# Fitting an antibody Fv to a YcfA family protein

The starting design is an antibody Fv whose two chains, VH and VL, sit across helix, strand and loop residues of a YcfA family protein. Every structure and binding outcome described here comes from computation, not measurement.

Target sequence: MPKLPAIEGDEFVKFLQKIGFEIIRTKGSHVRLKSKDGKYTTVPVHKNKILPKGLLRKIIREDLQIELNEFLRLYSDFKKGKK

Starting design: VH: EVQLQQSGPELVQPGASVKISCKTSGYTFTKHRVHWVKQSHGKSLEWIGGINPKNGKTSYKQSFKDKATLTVDKSSSTAYMELNSLTSEDSAVYYCATYGLTYWGQGTLVTVSA VL: DILLTQSPAILSVSPGERVSFSCRASQSVYDVLHWFQQRINGSPRLLIEYASLLASGIPSRFSGSGSGTDFTLTINSVESEDIADYYCQQGLDYPFTFGSGTKLEIK

Structure prediction before any mutation:
């Protein structure tokens, strides 16, 4: 299987916003987001902390409900447009 | 408002099969997995499996792989669980849930009698 | 499979008391730990998601804390309608798993 990238929580929030999520609540380090089609996710944001790979895999599987290859394509596009 | 309405109680004999329905409303059916959970009398909750309504892909707890079959009907926004080869150990309340396990159906009592 | 151990099995308290429920995971679930209430003859009701986030419509007397393997649900002033069973559930990995529950009784 392709490897998941190392992504900090704040960068992952920016990625989610790029693909159509909006922040609806922040409590402590937890940022809760909702997409226009009603999907929810919660991302812990700690300065300079990489999201645990297990948590990232869970978010892709359950919260985004997309395949790993599609995630990697979307994330690659996000990285190219991040300037 | 998200709602899950399950089919009514079942009284069945050992060896039979049963198919429980879970009709959803108040959200886009294909955007969220439907999960199924078993609760035996006086006992904790046990996850059976889940299904992605968009593509029909399923995941099962290993102990349920040969017991349960999860399906969906997109046109009616309804999820189904079929339990086969019923024994007294299958007597339980069965729940469907969605948005992870945020919204739950009312439960379907299955009683397997000798 | 990730085992969740709840303790104690039964809590018996008077109205207005503060009560805490414990849930321990056999391995880290990060913050992907949720709490449910189930009243007699009722469906499970989500109280707390992601260890500490109060679910919609849940009274503020409920709170949750913890991360990794050690989690706590707290009711800061128990009311009679809180008579129920309480379950923790991890949503990190399949199979999803639940604790065995803690029954709250009101004297």

Numbering runs sequentially along each chain rather than following an antibody scheme. Binder residues carry the label VH or VL.

VH K31 and VH H32 lie along target D37, G38 and K39, with VH Y99 against target Y40. VH R33 and VL Y94 both engage target E62. VL Y30 rests on target P52, while VL Y50 reaches target T42, K58 and D63. This design is our first running best.

## 1. VH H32F and VL L54Y

Problem: Is the predicted effect of VH H32F with VL L54Y on affinity positive, negative, or null?

Solution: Negative, so the starting design stays. VH H32 hydrogen-bonds to the backbone of target G38 and leans on target K39, while VL L54 only grazes target R25. Phenylalanine cannot make that hydrogen bond, which may be the cost. However, the candidate has no reliable placement, and we cannot separate the edits.

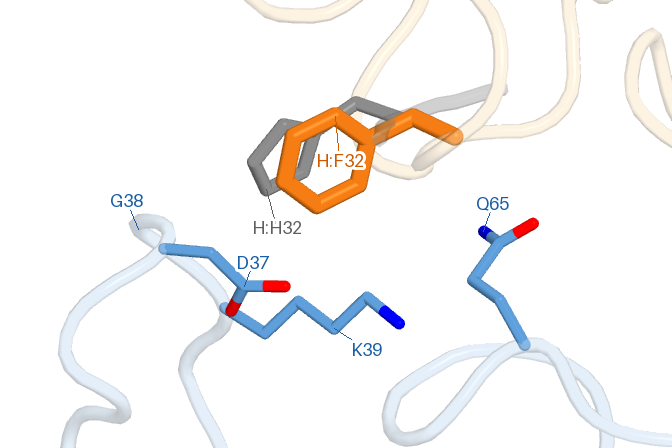
VH H32F beside target D37, G38, K39 and Q65, with the old side chain gray, the new one orange and target residues blue. Each close-up shows one of several predicted models, with close polar atoms joined by dashes; the text counts only contacts that most of the models share.

## 2. VL Y30N

Problem: How would you categorise VL Y30N in the prediction: affinity-enhancing, affinity-reducing, or affinity-neutral?

Solution: It is predicted to be strongly affinity-reducing, and it is dropped. The ring of VL Y30 lies against target P52, a common pairing of an aromatic face with proline. Asparagine is short and polar, so it plausibly gives up that packing without replacing it. Where the candidate would sit is uncertain.

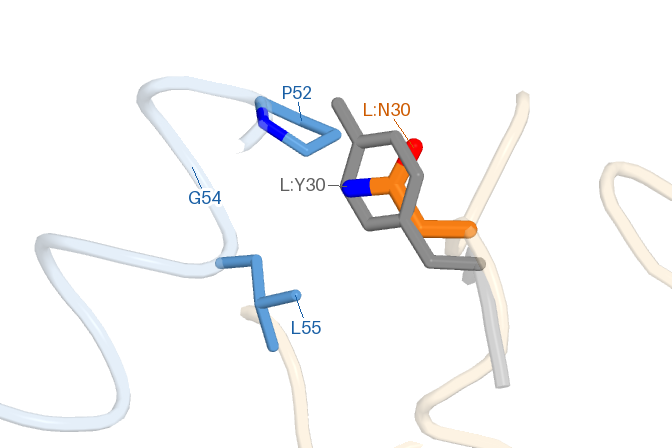
VL Y30N with target P52, G54 and L55.

## 3. VL Y94L

Problem: What do you predict VL Y94L does to complex formation with the target?

Solution: Complex formation is predicted to be disfavoured, and tyrosine stays. VL Y94 packs against target R61 and E62 and hydrogen-bonds to the latter. No dependable pose emerges with leucine, which lacks both the flat ring and the hydroxyl. Either loss could matter beside these charged helix residues.

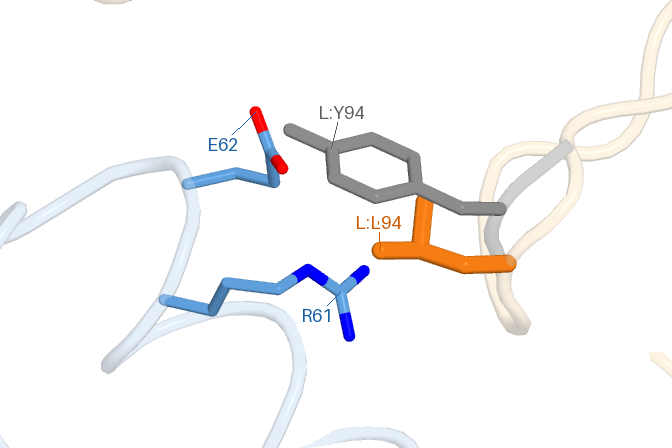
VL Y94L with target R61 and E62.

## 4. VH Y99R

Problem: For the VH Y99R candidate, in which direction does predicted binding move, if at all?

Solution: Upward: predicted binding improves, and VH Y99R joins the running best. Tyrosine and arginine both pack against target Y40. Arginine's long chain and flat, cationic tip suit an aromatic partner, which may explain the gain. It also brings a positive charge close to target R32, ordinarily a penalty, so the contacts are only a partial explanation.

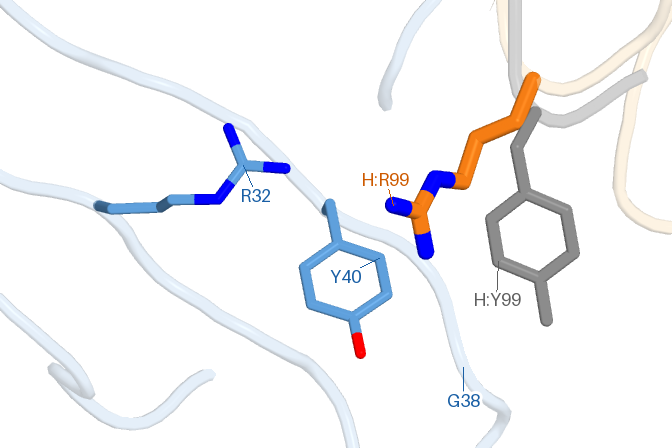
VH Y99R with target R32, G38 and Y40.

## 5. VL Y30E

Problem: Does VL Y30E reduce predicted binding to the target?

Solution: Yes, predicted binding falls sharply, and the running best is unchanged. In that design VL Y30 covers target P52 and L55. Glutamate puts a charge where a ring meets these nonpolar side chains, and seems unable to make up for the ring in this background. The candidate cannot be placed with confidence.

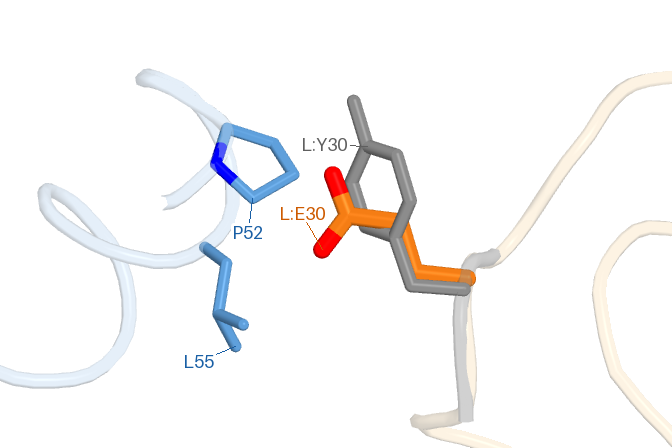
VL Y30E laid onto the earlier design's pose, with target P52 and L55.

## 6. VH K31S and VL Y30E

Problem: With VH K31S and VL Y30E together, is the candidate expected to hold onto the target as well as the running best?

Solution: Yes, and the prediction is that it holds even better. Both edits carry forward.

VH K31 forms a salt bridge with target D37 but sits near the like charge of target K39. Serine removes that repulsion, still touches target K39, and hydrogen-bonds to the backbone of target D37. VL E30 now packs along target P52, G54 and L55 and hydrogen-bonds to the backbone of the last two. These lie at the start of a helix, where exposed amide groups suit a carboxylate. Elsewhere, VL L92 gains packing with target G54, and VL D31 loses its packing with target H30.

Compare candidate 5, which differs only at VH position 31. The serine may permit a pose in which the glutamate finds its partners, though we have no result for VH K31S alone.

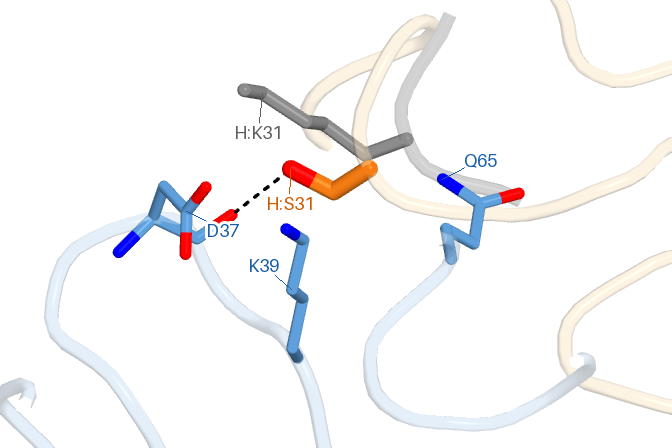
VH K31S with target D37, K39 and Q65.

## 7. VH R33T and VL L53N

Problem: Is the computed effect of VH R33T with VL L53N on affinity positive, negative, or null?

Solution: Strongly negative, and neither edit is kept. VH R33 makes a salt bridge with target E62 and backbone-mediated hydrogen bonds with target R61 and Q65. VL L53 rests on target H30. Threonine has neither arginine's reach nor its charge, but asparagine also removes nonpolar surface. With no trustworthy pose, either edit could be responsible.

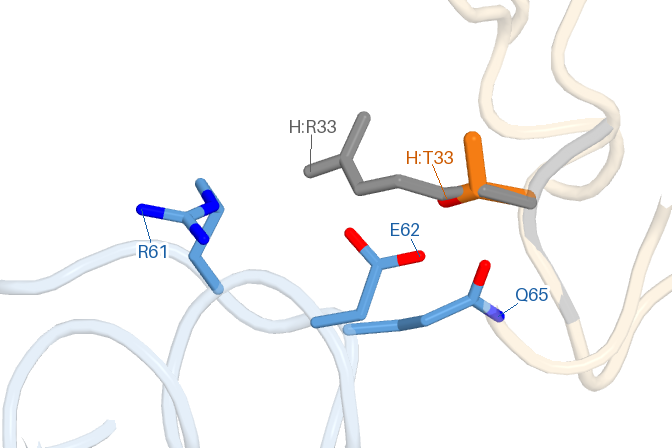
VH R33T laid onto the earlier design's pose, with target R61, E62 and Q65.

## 8. VL E30G and VL L92F

Problem: Is VL E30G with VL L92F predicted to be affinity-enhancing, affinity-reducing, or affinity-neutral?

Solution: Affinity-reducing, by a large predicted margin, so the running best stands. Glycine deletes the side chain that bonds to the backbone of target G54 and L55. VL L92 touches target G54 and bonds through its backbone to target R61, and phenylalanine might crowd that spot. The pose is unresolved, so both explanations remain open.

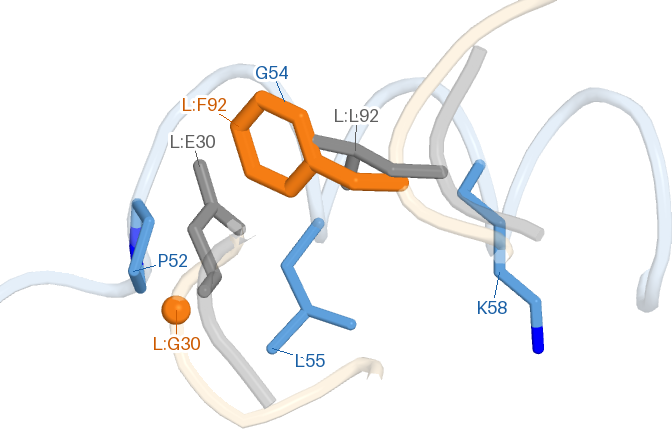
VL L92F and VL E30G with target P52, G54, L55 and K58.

## 9. VH N52S and VL Y50V

Problem: What outcome do you predict for complex formation after VH N52S and VL Y50V?

Solution: Complex formation is predicted to be disfavoured, and the pair is set aside. VH N52 hardly reaches target Q65, whereas serine hydrogen-bonds to it. VL Y50 packs against target T42 and bonds to target K58, whereas valine meets target P52 and G54 in a shifted pose.

VH T28 gains contact with target Y40, and VH H32 with target D63. However, VH S31 and VH H32 lose their bonds to the backbone of target D37 and G38, and VH R33 loses its salt bridge with target E62. The new contacts apparently fail to repay the old.

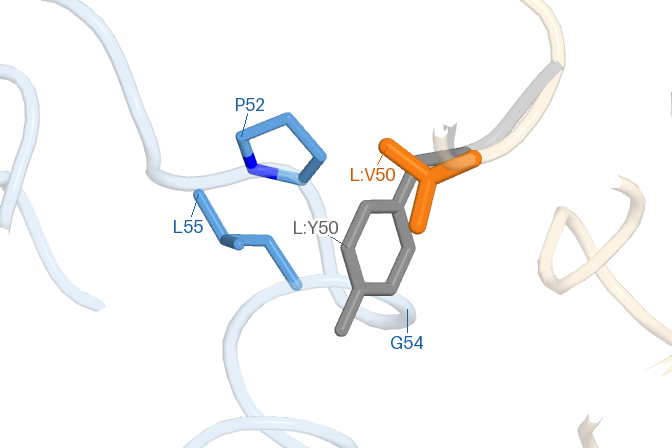
VL Y50V with target P52, G54 and L55, the old binder laid onto the new pose.

## 10. VH H32R

Problem: Which way, if any, does predicted binding move with VH H32R?

Solution: Downward: predicted binding deteriorates greatly, and histidine stays. Here the residue that bonds to the backbone of target G38 and touches target K39 changes alone. Arginine can donate hydrogen bonds, but it is longer and would bring a positive charge near that lysine. No settled pose is available. Together with candidate 1, this suggests a need for a side chain that is both compact and polar.

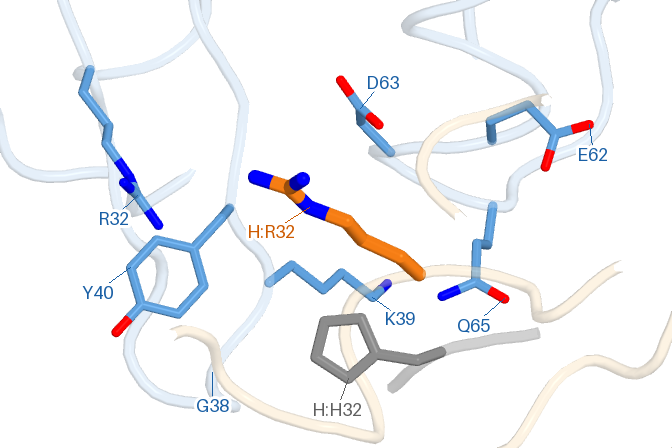
VH H32R with nearby target residues, including R32, G38, K39, E62 and D63.

## 11. VL Y50R and VL L53E

Problem: Do VL Y50R and VL L53E together reduce predicted binding?

Solution: No, they are predicted to increase it, and both enter the running best. At VL position 50, tyrosine's contacts with target T42 and K58 give way to an arginine that bonds to the backbone of target T42 and lies against target L55. At VL position 53, packing with target H30 gives way to a salt bridge with target R25.

Arginine is a good donor for a backbone carbonyl, and glutamate complements a basic strand residue, so either or both may help. Meanwhile, VH H32 and VH N52 gain hydrogen bonds to target Q65 as VH S31 loses its own, and VL D31 loses its bond to target H30.

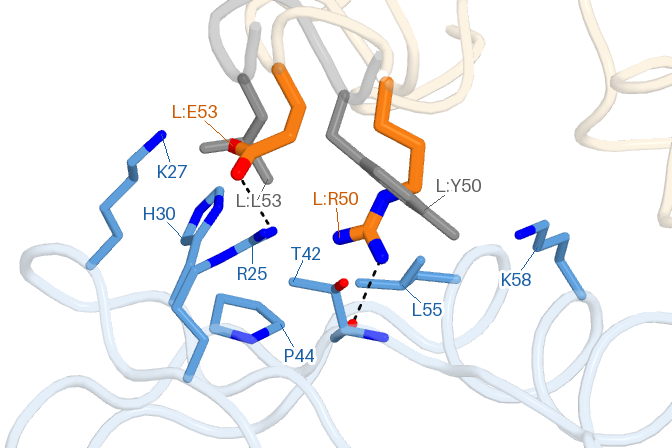
VL Y50R and VL L53E with target residues including R25, H30, T42, L55 and K58.

## 12. VL G91Y and VL Y94W

Problem: Is the candidate with VL G91Y and VL Y94W expected to hold onto the target as well as before?

Solution: No, it is predicted to hold on far less well, and it is discarded. VL Y91 keeps glycine's backbone bond to target R61 and adds packing against target K58. VL W94, like tyrosine, touches target R61 and bonds to target E62. VL E53 even gains a bond to target H30. These contacts do not explain the drop, though strain from the added bulk is conceivable.

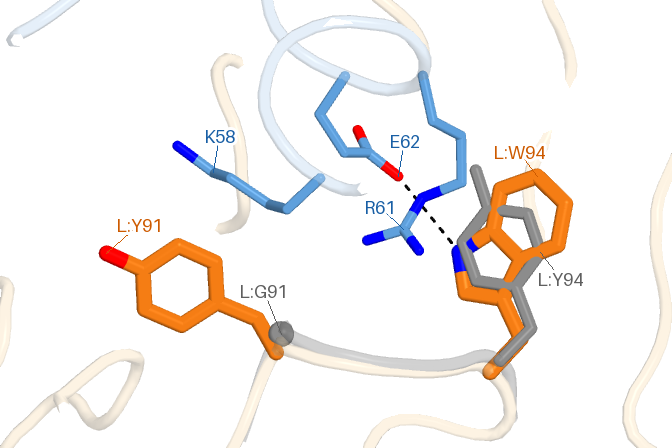
VL Y94W and VL G91Y with target K58, R61 and E62.

## 13. VH P53M and VL E49Y

Problem: Is the modelled effect of VH P53M with VL E49Y on affinity positive, negative, or null?

Solution: Very negative, so the running best remains. VL E49 by now only brushes target R32, and tyrosine instead bonds to target K58. VH P53 skims target Q65, while methionine finds no lasting contact. VH R33 and VH N52 both lose packing against target Q65, and VH N52 also loses its hydrogen bond there. Proline may be holding its loop in shape, but its contribution is not isolated.

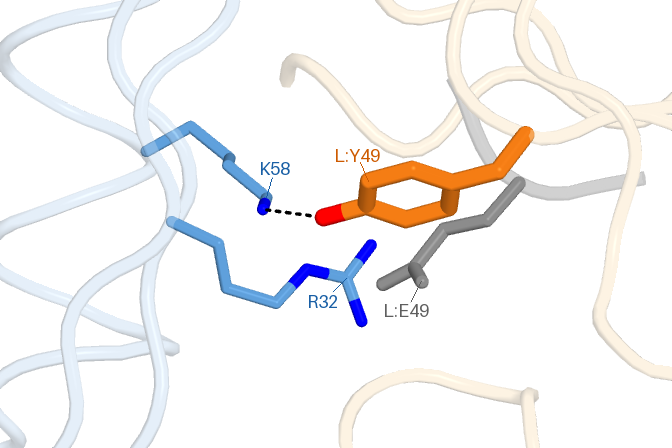
VL E49Y with target R32 and K58.

## 14. VL R50Y and VL L92F

Problem: Which predicted category fits VL R50Y with VL L92F: affinity-enhancing, affinity-reducing, or affinity-neutral?

Solution: The prediction is strongly affinity-reducing, and neither edit survives. The candidate gives up the arginine that engages target T42 and L55, enlarges the residue beside target G54, and has no convincing pose. Tyrosine at VL position 50 is compatible with earlier designs, whereas VL L92F also appears in candidate 8. That casts suspicion on phenylalanine without proving it responsible.

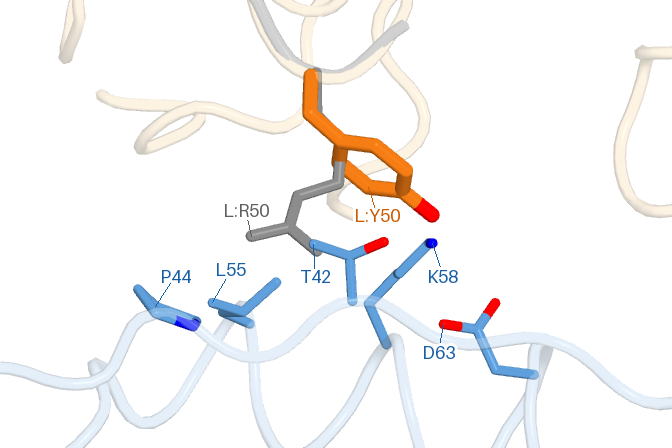
VL R50Y laid onto the earlier design's pose, with target T42, P44, L55, K58 and D63.

## 15. VH H35R

Problem: How do you predict VH H35R affects complex formation?

Solution: Complex formation is predicted to be heavily disfavoured, so histidine is retained. Its hydrogen bond to target E62 becomes a salt bridge with arginine. Yet VH T30 and VH H32 lose their backbone bonds to target Q65, while VH S31 gains one but stops packing against target K39. The longer side chain may reach its partner at the expense of the loop's fit.

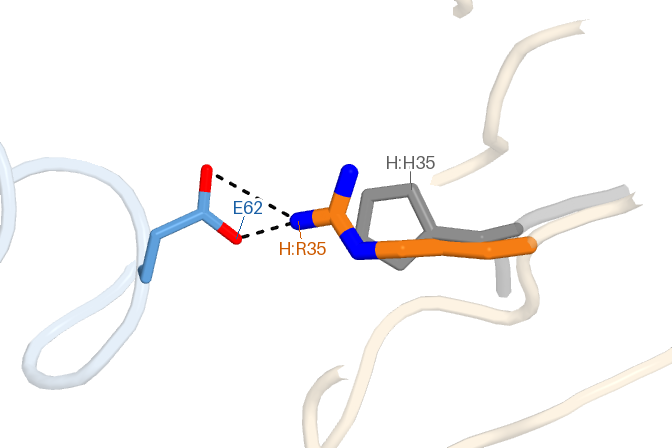
VH H35R with target E62.

## The overall best and what the target wants

The overall best is candidate 11, which carries VH K31S, VH Y99R, VL Y30E, VL Y50R and VL L53E. Its interface is modelled with confidence, and its predicted binding is far better than that of the starting design.

Final design: VH: EVQLQQSGPELVQPGASVKISCKTSGYTFTSHRVHWVKQSHGKSLEWIGGINPKNGKTSYKQSFKDKATLTVDKSSSTAYMELNSLTSEDSAVYYCATRGLTYWGQGTLVTVSA VL: DILLTQSPAILSVSPGERVSFSCRASQSVEDVLHWFQQRINGSPRLLIERASELASGIPSRFSGSGSGTDFTLTINSVESEDIADYYCQQGLDYPFTFGSGTKLEIK

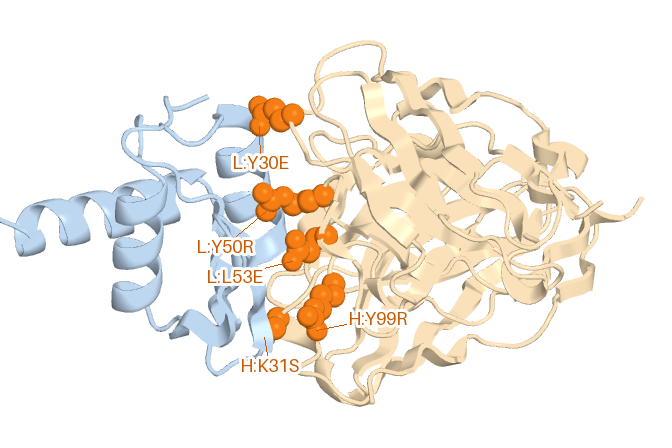
The whole final complex, with the target pale blue, the binder pale orange and side chains that differ from the start as orange spheres.

On VH, the predictions favour compact polar side chains against the backbone of target D37 and G38: serine at position 31 and histidine at 32. They favour keeping VH R33 and VH N52 around target Q65, and they prefer histidine at VH position 35 facing target E62 and arginine at VH position 99 against target Y40.

On VL, they favour glutamate at position 30 for the backbone of target G54 and L55, provided VH S31 accompanies it. With VH K31, tyrosine is preferred there. They also favour the pair VL R50 and VL E53, a long donor for the backbone of target T42 and an acid for target R25. Along the target helix, VL G91, VL L92 and the hydrogen-bonding ring of VL Y94 fare better than the alternatives tried.

The predictions argue against arginine at VH positions 32 and 35. Less certainly, because the evidence comes from paired edits, they argue against shortening VH R33, replacing VH P53, or adding aromatic bulk at VL positions 91, 92 and 94. Above all, they favour preserving the hydrogen bonds to the target's backbone and to target Q65 over gaining a new contact at their expense.